The target was an HTH hxlR-type domain-containing protein from Spiroplasma.

Target sequence: MKKMLEWCEINTKTCCALVCNCDFNCCDEDITTINNFINIIKQKWAIKIINVLNKQQTGFNELHNILKDCTKKVVTKFLNNLVAQNVVEKLVVVKNNVHYSEYNLTQVGSELVNLLFNIKKFSCDYLNK

Starting binder: QNPFEELMEILYEDREEKYRKAKRLAKRLRRILKEKGGKLSKEDKKIIKIMAFIAIAIMKDAENS

Backbone model:
Amino acid sequence: MKKMLEWCEINTKTCCALVCNCDFNCCDEDITTINNFINIIKQKWAIKIINVLNKQQTGFNELHNILKDCTKKVVTKFLNNLVAQNVVEKLVVVKNNVHYSEYNLTQVGSELVNLLFNIKKFSCDYLNK
Amino acid sequence: QNPFEELMEILYEDREEKYRKAKRLAKRLRRILKEKGGKLSKEDKKIIKIMAFIAIAIMKDAENS
Repeated sequence: MKKMLEWCEINTKTCCALVCNCDFNCCDEDITTINNFINIIKQKWAIKIINVLNKQQTGFNELHNILKDCTKKVVTKFLNNLVAQNVVEKLVVVKNNVHYSEYNLTQVGSELVNLLFNIKKFSCDYLNK
Repeated sequence: QNPFEELMEILYEDREEKYRKAKRLAKRLRRILKEKGGKLSKEDKKIIKIMAFIAIAIMKDAENS
């Protein structure tokens, strides 16, 4: 709720044009969801991590290998952010008495992927001119 | 270029290019919504609004970097 109000204040000129063409009161839950979505996808590696996890549950070392330009410390930071945002879940898998960190999408993360796909499809079908 | 593809490319641009391209894209998306909004479903308008908000968020993130 506070983030929605900050968003509106920051985009006063933009919001003025959009308000004339839409009913914000009908979209209060949508505005909250949009702000959460934006805060997730604007993180530099979030979309790449989410796309990898959409395909399969993936261990930390494999994620680090995929994000070759990042140190392990940086990869840990982005994963922890996504876990805190409830987009990614961290799992402990024990193999031969060794504990491994593995990651998967939550239900929220899976819904976020579907939203991105729908935006991409709409843009390709109707806005590619 | 497809606006969604442009948004994805803008995410990783340098700070000055990111701001400029995101601002331009946001203005273009708002114009499309204003000119075609009466013919679009409520769901289709929401998608365009989301893309415009993403562009604005990128612009604000670049400004604060």

All structures and binding outcomes here were computed, with no affinity measurements behind them.

The first mutant changed the binder from N to G at position 2, in a loop, and from I to A at position 50, in helix 3. The starting design, which served as the template, had no reliable placement on the target, so neither residue had assignable contacts. Predicted affinity was lower, and the edits were dropped. The mutant could not be placed either, leaving the cause unknown.

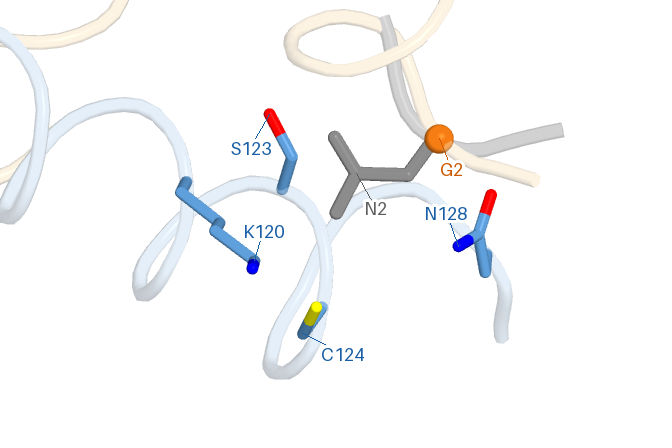
N to G at position 2, with the old side chain gray, the new residue orange and target K120, S123, C124 and N128 blue. The close-ups each come from a single predicted structure, whose polar contacts are dashed; the description keeps to bonds found in a majority of the models.

N to Q at position 2 was paired with D to Y at position 44, in helix 3, again without known contacts. The pair was predicted to diminish binding and was discarded. No dependable model of the complex emerged to explain why.

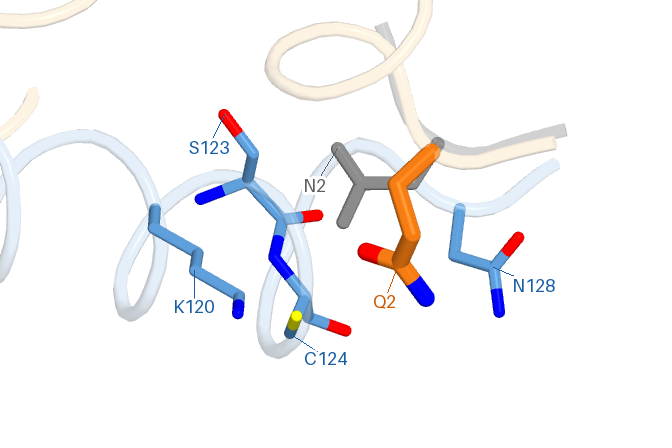
N to Q at position 2, with target K120, S123, C124 and N128.

In helix 1, F to E at position 4 exchanged an aromatic ring with no known partners for a negative charge. Predicted affinity fell, and F4 stayed. The binder's placement remained too uncertain to interpret.

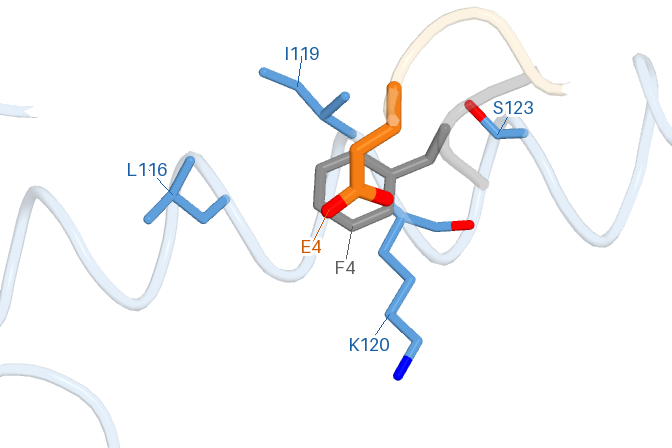
F to E at position 4, with target L116, I119, K120 and S123.

L to F at position 40 enlarged a loop residue whose contacts were likewise undefined. This edit was predicted to boost binding greatly, and the mutant became the template. The complex could now be modelled with confidence, with binder F40 against target F122. Packing between the two aromatic rings probably helped settle the binder in one orientation.

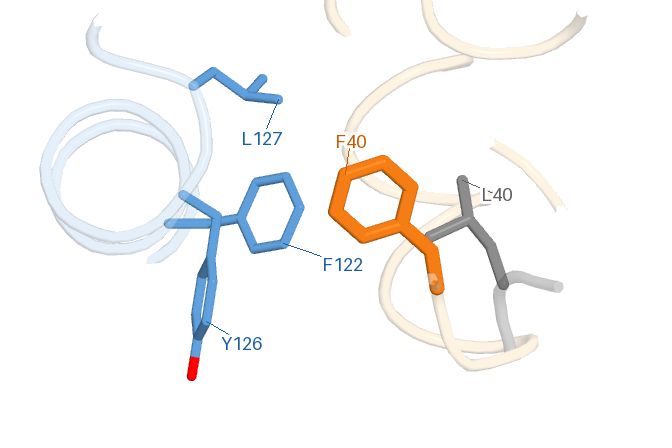
L to F at position 40, with target F122, Y126 and L127.

The next mutant combined F to L at position 40 with D to N at position 44. Both old residues touched target F122. Predicted affinity was far lower, so the template stood. Binder N44 still met F122, but L40 had no lasting contact, and the binder shifted, losing packing at target S123 and N128. Given the preceding result, the missing ring was the likelier cause.

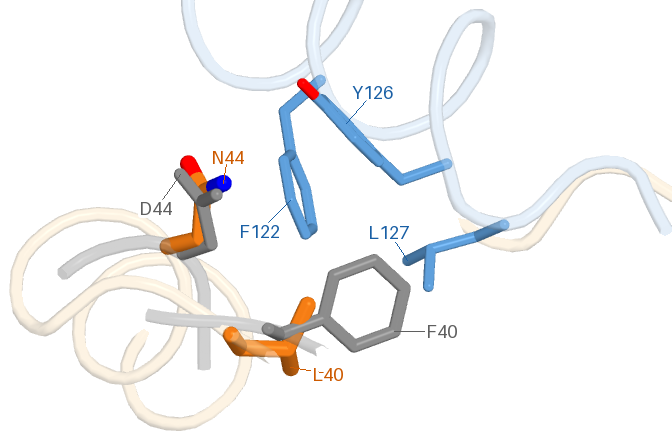
F to L at position 40 and D to N at position 44, with target F122, Y126 and L127.

L to D at position 11 replaced a helix 1 residue that rested against target K42. The edit was predicted to diminish binding and was not kept. Binder D11 found no steady partner, and the binder moved, breaking the hydrogen bond from its N2 to target S123. Although aspartate can pair with lysine, leucine probably better suited the hydrocarbon stretch of this lysine's side chain.

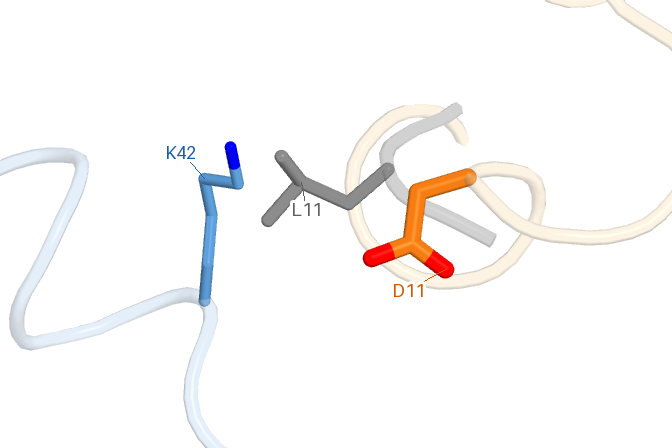
L to D at position 11, with target K42 and the old binder superimposed on the new pose.

K to E at position 42 reversed the charge of a binder residue in helix 3 with no persistent target contact. Predicted affinity was essentially unchanged, and the template was retained. Binder E42 also stayed unengaged, which may explain the tolerance. A new hydrogen bond from binder R28 to the backbone of target K129 brought no evident gain.

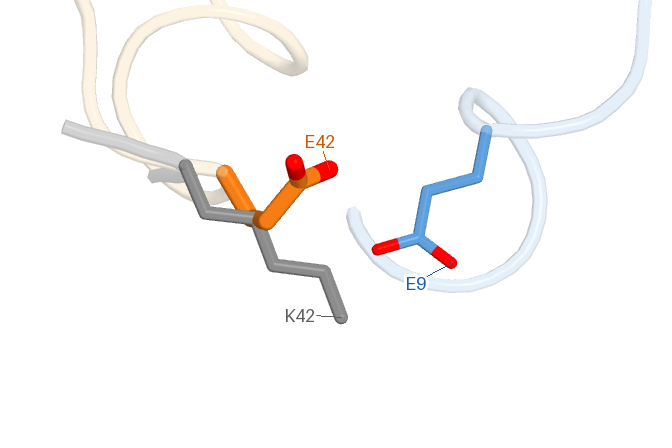
K to E at position 42, with target E9.

Two helix 1 edits followed: P to A at position 3 and Y to V at position 12. The proline had touched target L127, and the tyrosine target K44. Predicted affinity dropped sharply, and both edits were rejected. The binder could no longer be placed reliably. Losing proline's rigidity, tyrosine's reach or both may have been responsible.

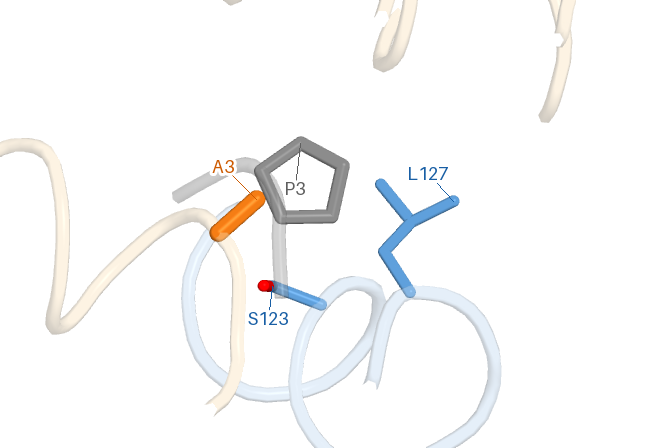
P to A at position 3, with target S123 and L127.

Y to K at position 12 altered only the tyrosine lying against target K44. Predicted affinity was lower, so Y12 remained. Binder K12 made no stable contact, although binder R28 gained a hydrogen bond to the backbone of target K129. A broad ring plausibly suited the target's lysine better than another positive charge did.

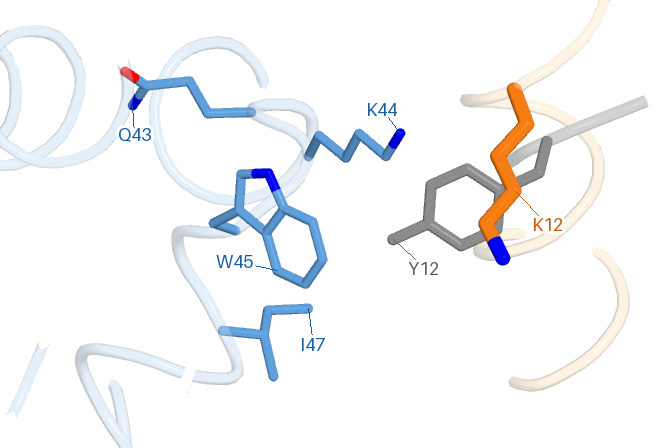
Y to K at position 12, with target Q43, K44, W45 and I47.

In helix 3, I to T at position 50 accompanied F to A at position 53. The isoleucine had contacted target C8, and the phenylalanine target F24 and I34. The pair was predicted to diminish binding and was set aside. Binder T50 only grazed target C8 and I119, while A53 scarcely reached target I34. The smaller side chains probably covered this hydrophobic surface poorly, though their effects could not be separated.

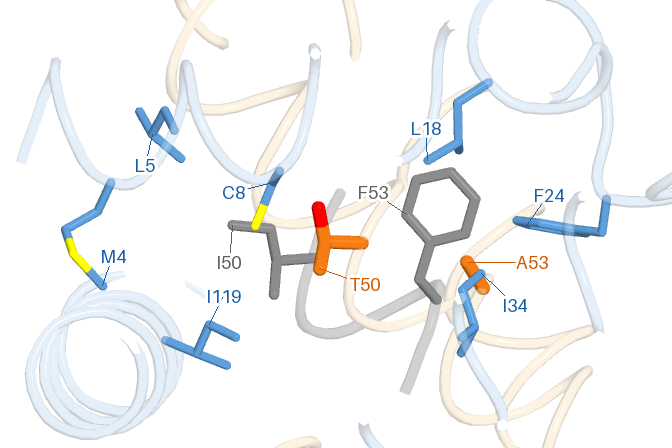
F to A at position 53 and I to T at position 50, with target residues including C8, F24, I34 and I119.

Another helix 3 mutant carried D to G at position 44 and I to T at position 54. The aspartate had touched target F122, and the isoleucine target F37 and I41. Predicted affinity was much higher, and both edits entered the template. Binder G44 only brushed F122, and T54 kept just I41. The binder had shifted, however: its F40 reached target L127 and its K46 formed a salt bridge with target D30, while its A57 left target I38. Smaller residues may have allowed a better overall fit, but neither edit could be credited alone.

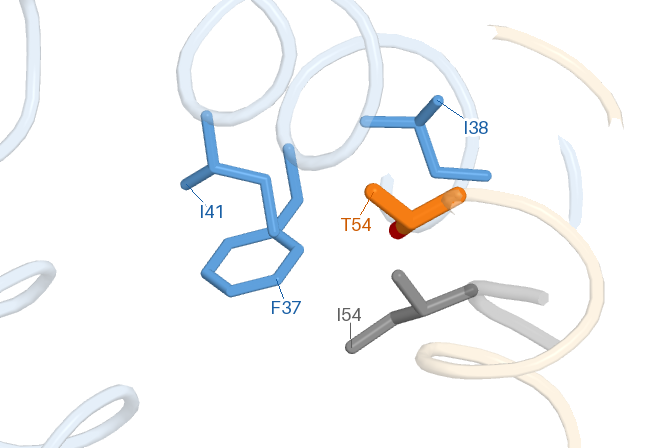
I to T at position 54, with target F37, I38 and I41.

F to S at position 4 was combined with I to V at position 32, in helix 2. Binder F4 had nestled against target L116, I119 and K120, with its backbone hydrogen-bonded to S123, while binder I32 touched target L127. The edits were predicted to diminish binding severely and were abandoned. S4 kept only the backbone bond, V32 hardly reached L127, and the binder shifted. New hydrogen bonds elsewhere apparently could not make up for the lost hydrophobic packing.

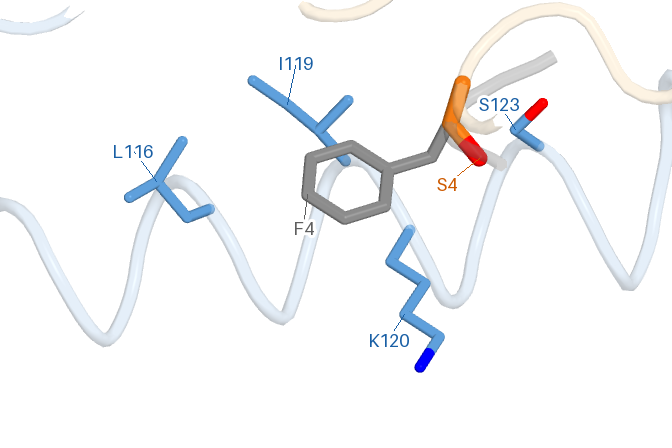
F to S at position 4, with target L116, I119, K120 and S123.

Next came N to R at position 2 and, in helix 2, A to F at position 26. The asparagine had hydrogen-bonded to target S123 and touched N128, whereas the alanine just skimmed target L18. Predicted affinity was far lower, leaving the template in place. Binder R2 met target C124 and binder F26 met target T14, but the hydrogen bond was gone and binder M51 no longer touched S123. Disruption around that serine was a plausible cause, although the added ring may also have contributed.

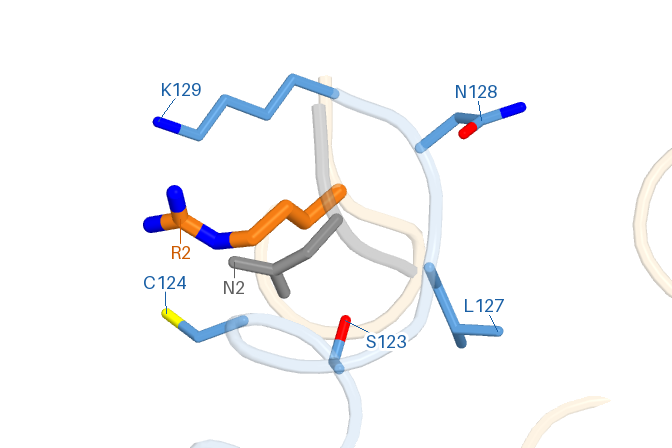
N to R at position 2, with target S123, C124, L127, N128 and K129.

I to Y at position 56 changed a helix 3 residue that lay against target C15 and L18. Predicted affinity held about level, and the edit was not adopted. The binder shifted and its Y56 had no consistent partner, suggesting that the isoleucine's contacts were dispensable.

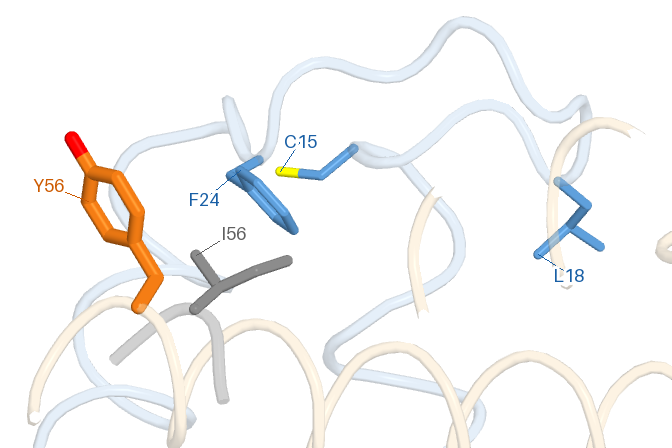
I to Y at position 56, with target C15, L18 and F24.

M to R at position 8, a helix 1 site touching target I47, was joined by I to F at position 56, beside target C15 and L18. Little change in binding was predicted, and the template was kept. Binder R8 still touched target I47, perhaps through its hydrocarbon stem, while F56 made no lasting contact. The salt bridge from binder K46 to target D30 disappeared without an apparent net cost.

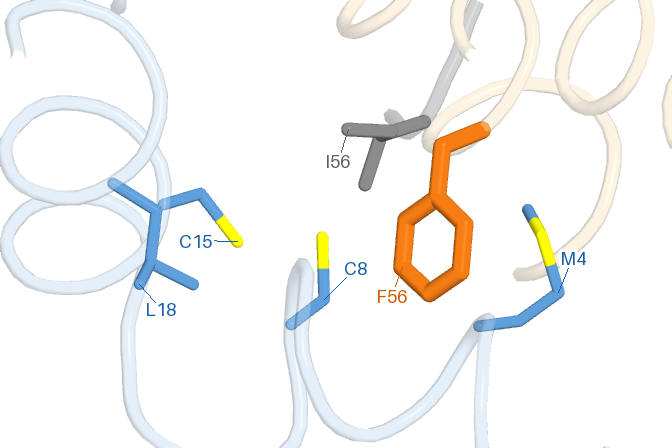
I to F at position 56, with target M4, C8, C15 and L18.

F to L at position 4 came with A to K at position 52, in helix 3. The phenylalanine had covered target L116, I119 and K120, and the alanine had no regular target partner. Predicted affinity fell steeply, and neither edit was retained. In the shifted complex, binder L4 kept I119 and K120 but lost L116 and the backbone bond to target S123, while binder K52 stayed unengaged. Leucine may have been a poor substitute for the ring, or lysine may have disturbed the binder's own packing.

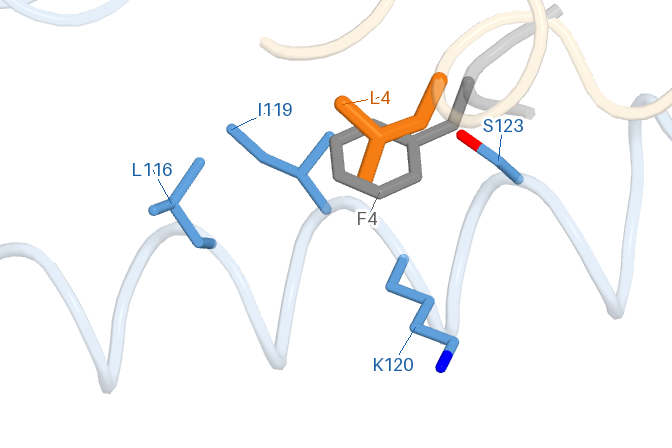
F to L at position 4, with target L116, I119, K120 and S123.

I to V at position 48 and M to R at position 51 both altered helix 3. The isoleucine had contacted target F122 and L127, and the methionine target I119 and S123. These edits were predicted to diminish binding greatly and were discarded. The mutant had no trustworthy placement, possibly because shortening one side chain and charging another spoiled a largely hydrophobic patch.

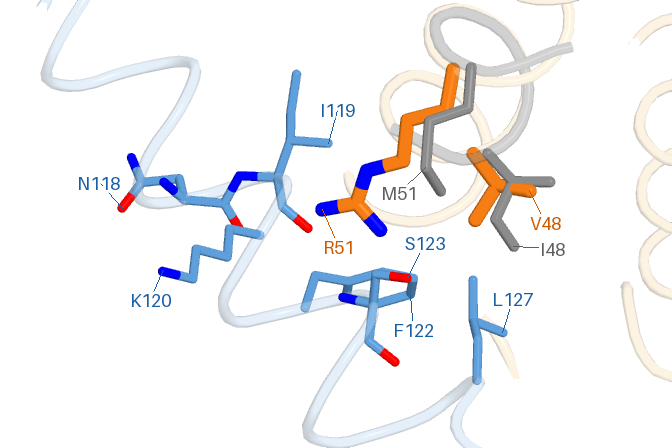
M to R at position 51 and I to V at position 48, overlaid on the template's pose, with target residues including I119, F122, S123 and L127.

K to M at position 46 was paired with I to A at position 47, also in helix 3. Binder K46 had formed the salt bridge with target D30, and binder I47 had touched target I119 and F122. Predicted affinity was higher, and the mutant became the template. M46 had no steady contact, but A47 kept both partners, and binder I50 now reached target I119. Alanine may have let the helices sit closer, though neither edit was tested alone.

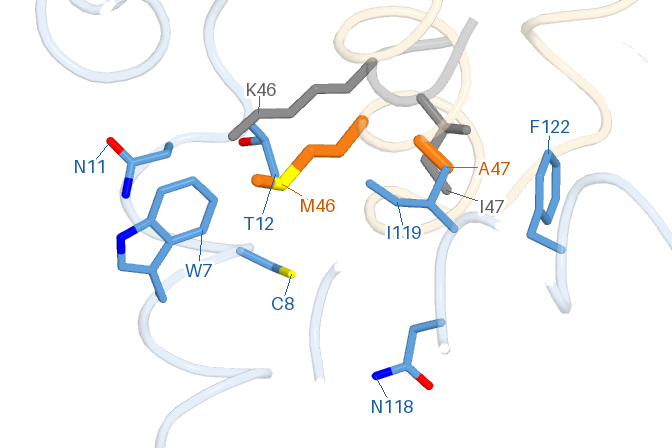
I to A at position 47 and K to M at position 46, with target residues including C8, I119 and F122.

This mutant was the best design overall, with a confidently modelled interface and far higher predicted affinity than the start. It carried L to F at position 40, D to G at position 44, K to M at position 46, I to A at position 47 and I to T at position 54.

Final binder: QNPFEELMEILYEDREEKYRKAKRLAKRLRRILKEKGGKFSKEGKMAIKIMAFTAIAIMKDAENS

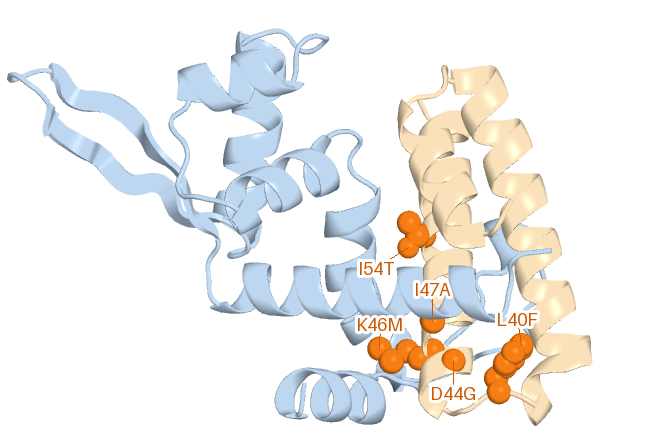
The final complex, with the target pale blue, the binder pale orange and side chains that differ from the start as orange spheres.

The predictions favored hydrophobic coverage of target I119, F122 and L127, supplied by aromatic binder residues F4 and F40 together with P3, I32, A47, I48, I50 and M51. Only the gain from F40 was traced to a single edit. Elsewhere, they favored leucine at binder position 11 against target K42, tyrosine at 12 against target K44 and W45, and probably a large hydrophobic residue at 53 against target F24 and its neighbors. Polar contacts in the final model included a hydrogen bond from binder N2 to target S123 and an untested salt bridge from binder D61 to target K42.

Small residues at binder positions 44, 47 and 54 were favored within paired edits, while the salt bridge at 46 and the contacts at 56 appeared expendable. The predictions argued against the charges tried at binder positions 4, 11 and 12. With less certainty, because the edits came in pairs, they also disfavored replacing N2, putting arginine at 51 and trimming the side chains at 4, 32, 48, 50 and 53.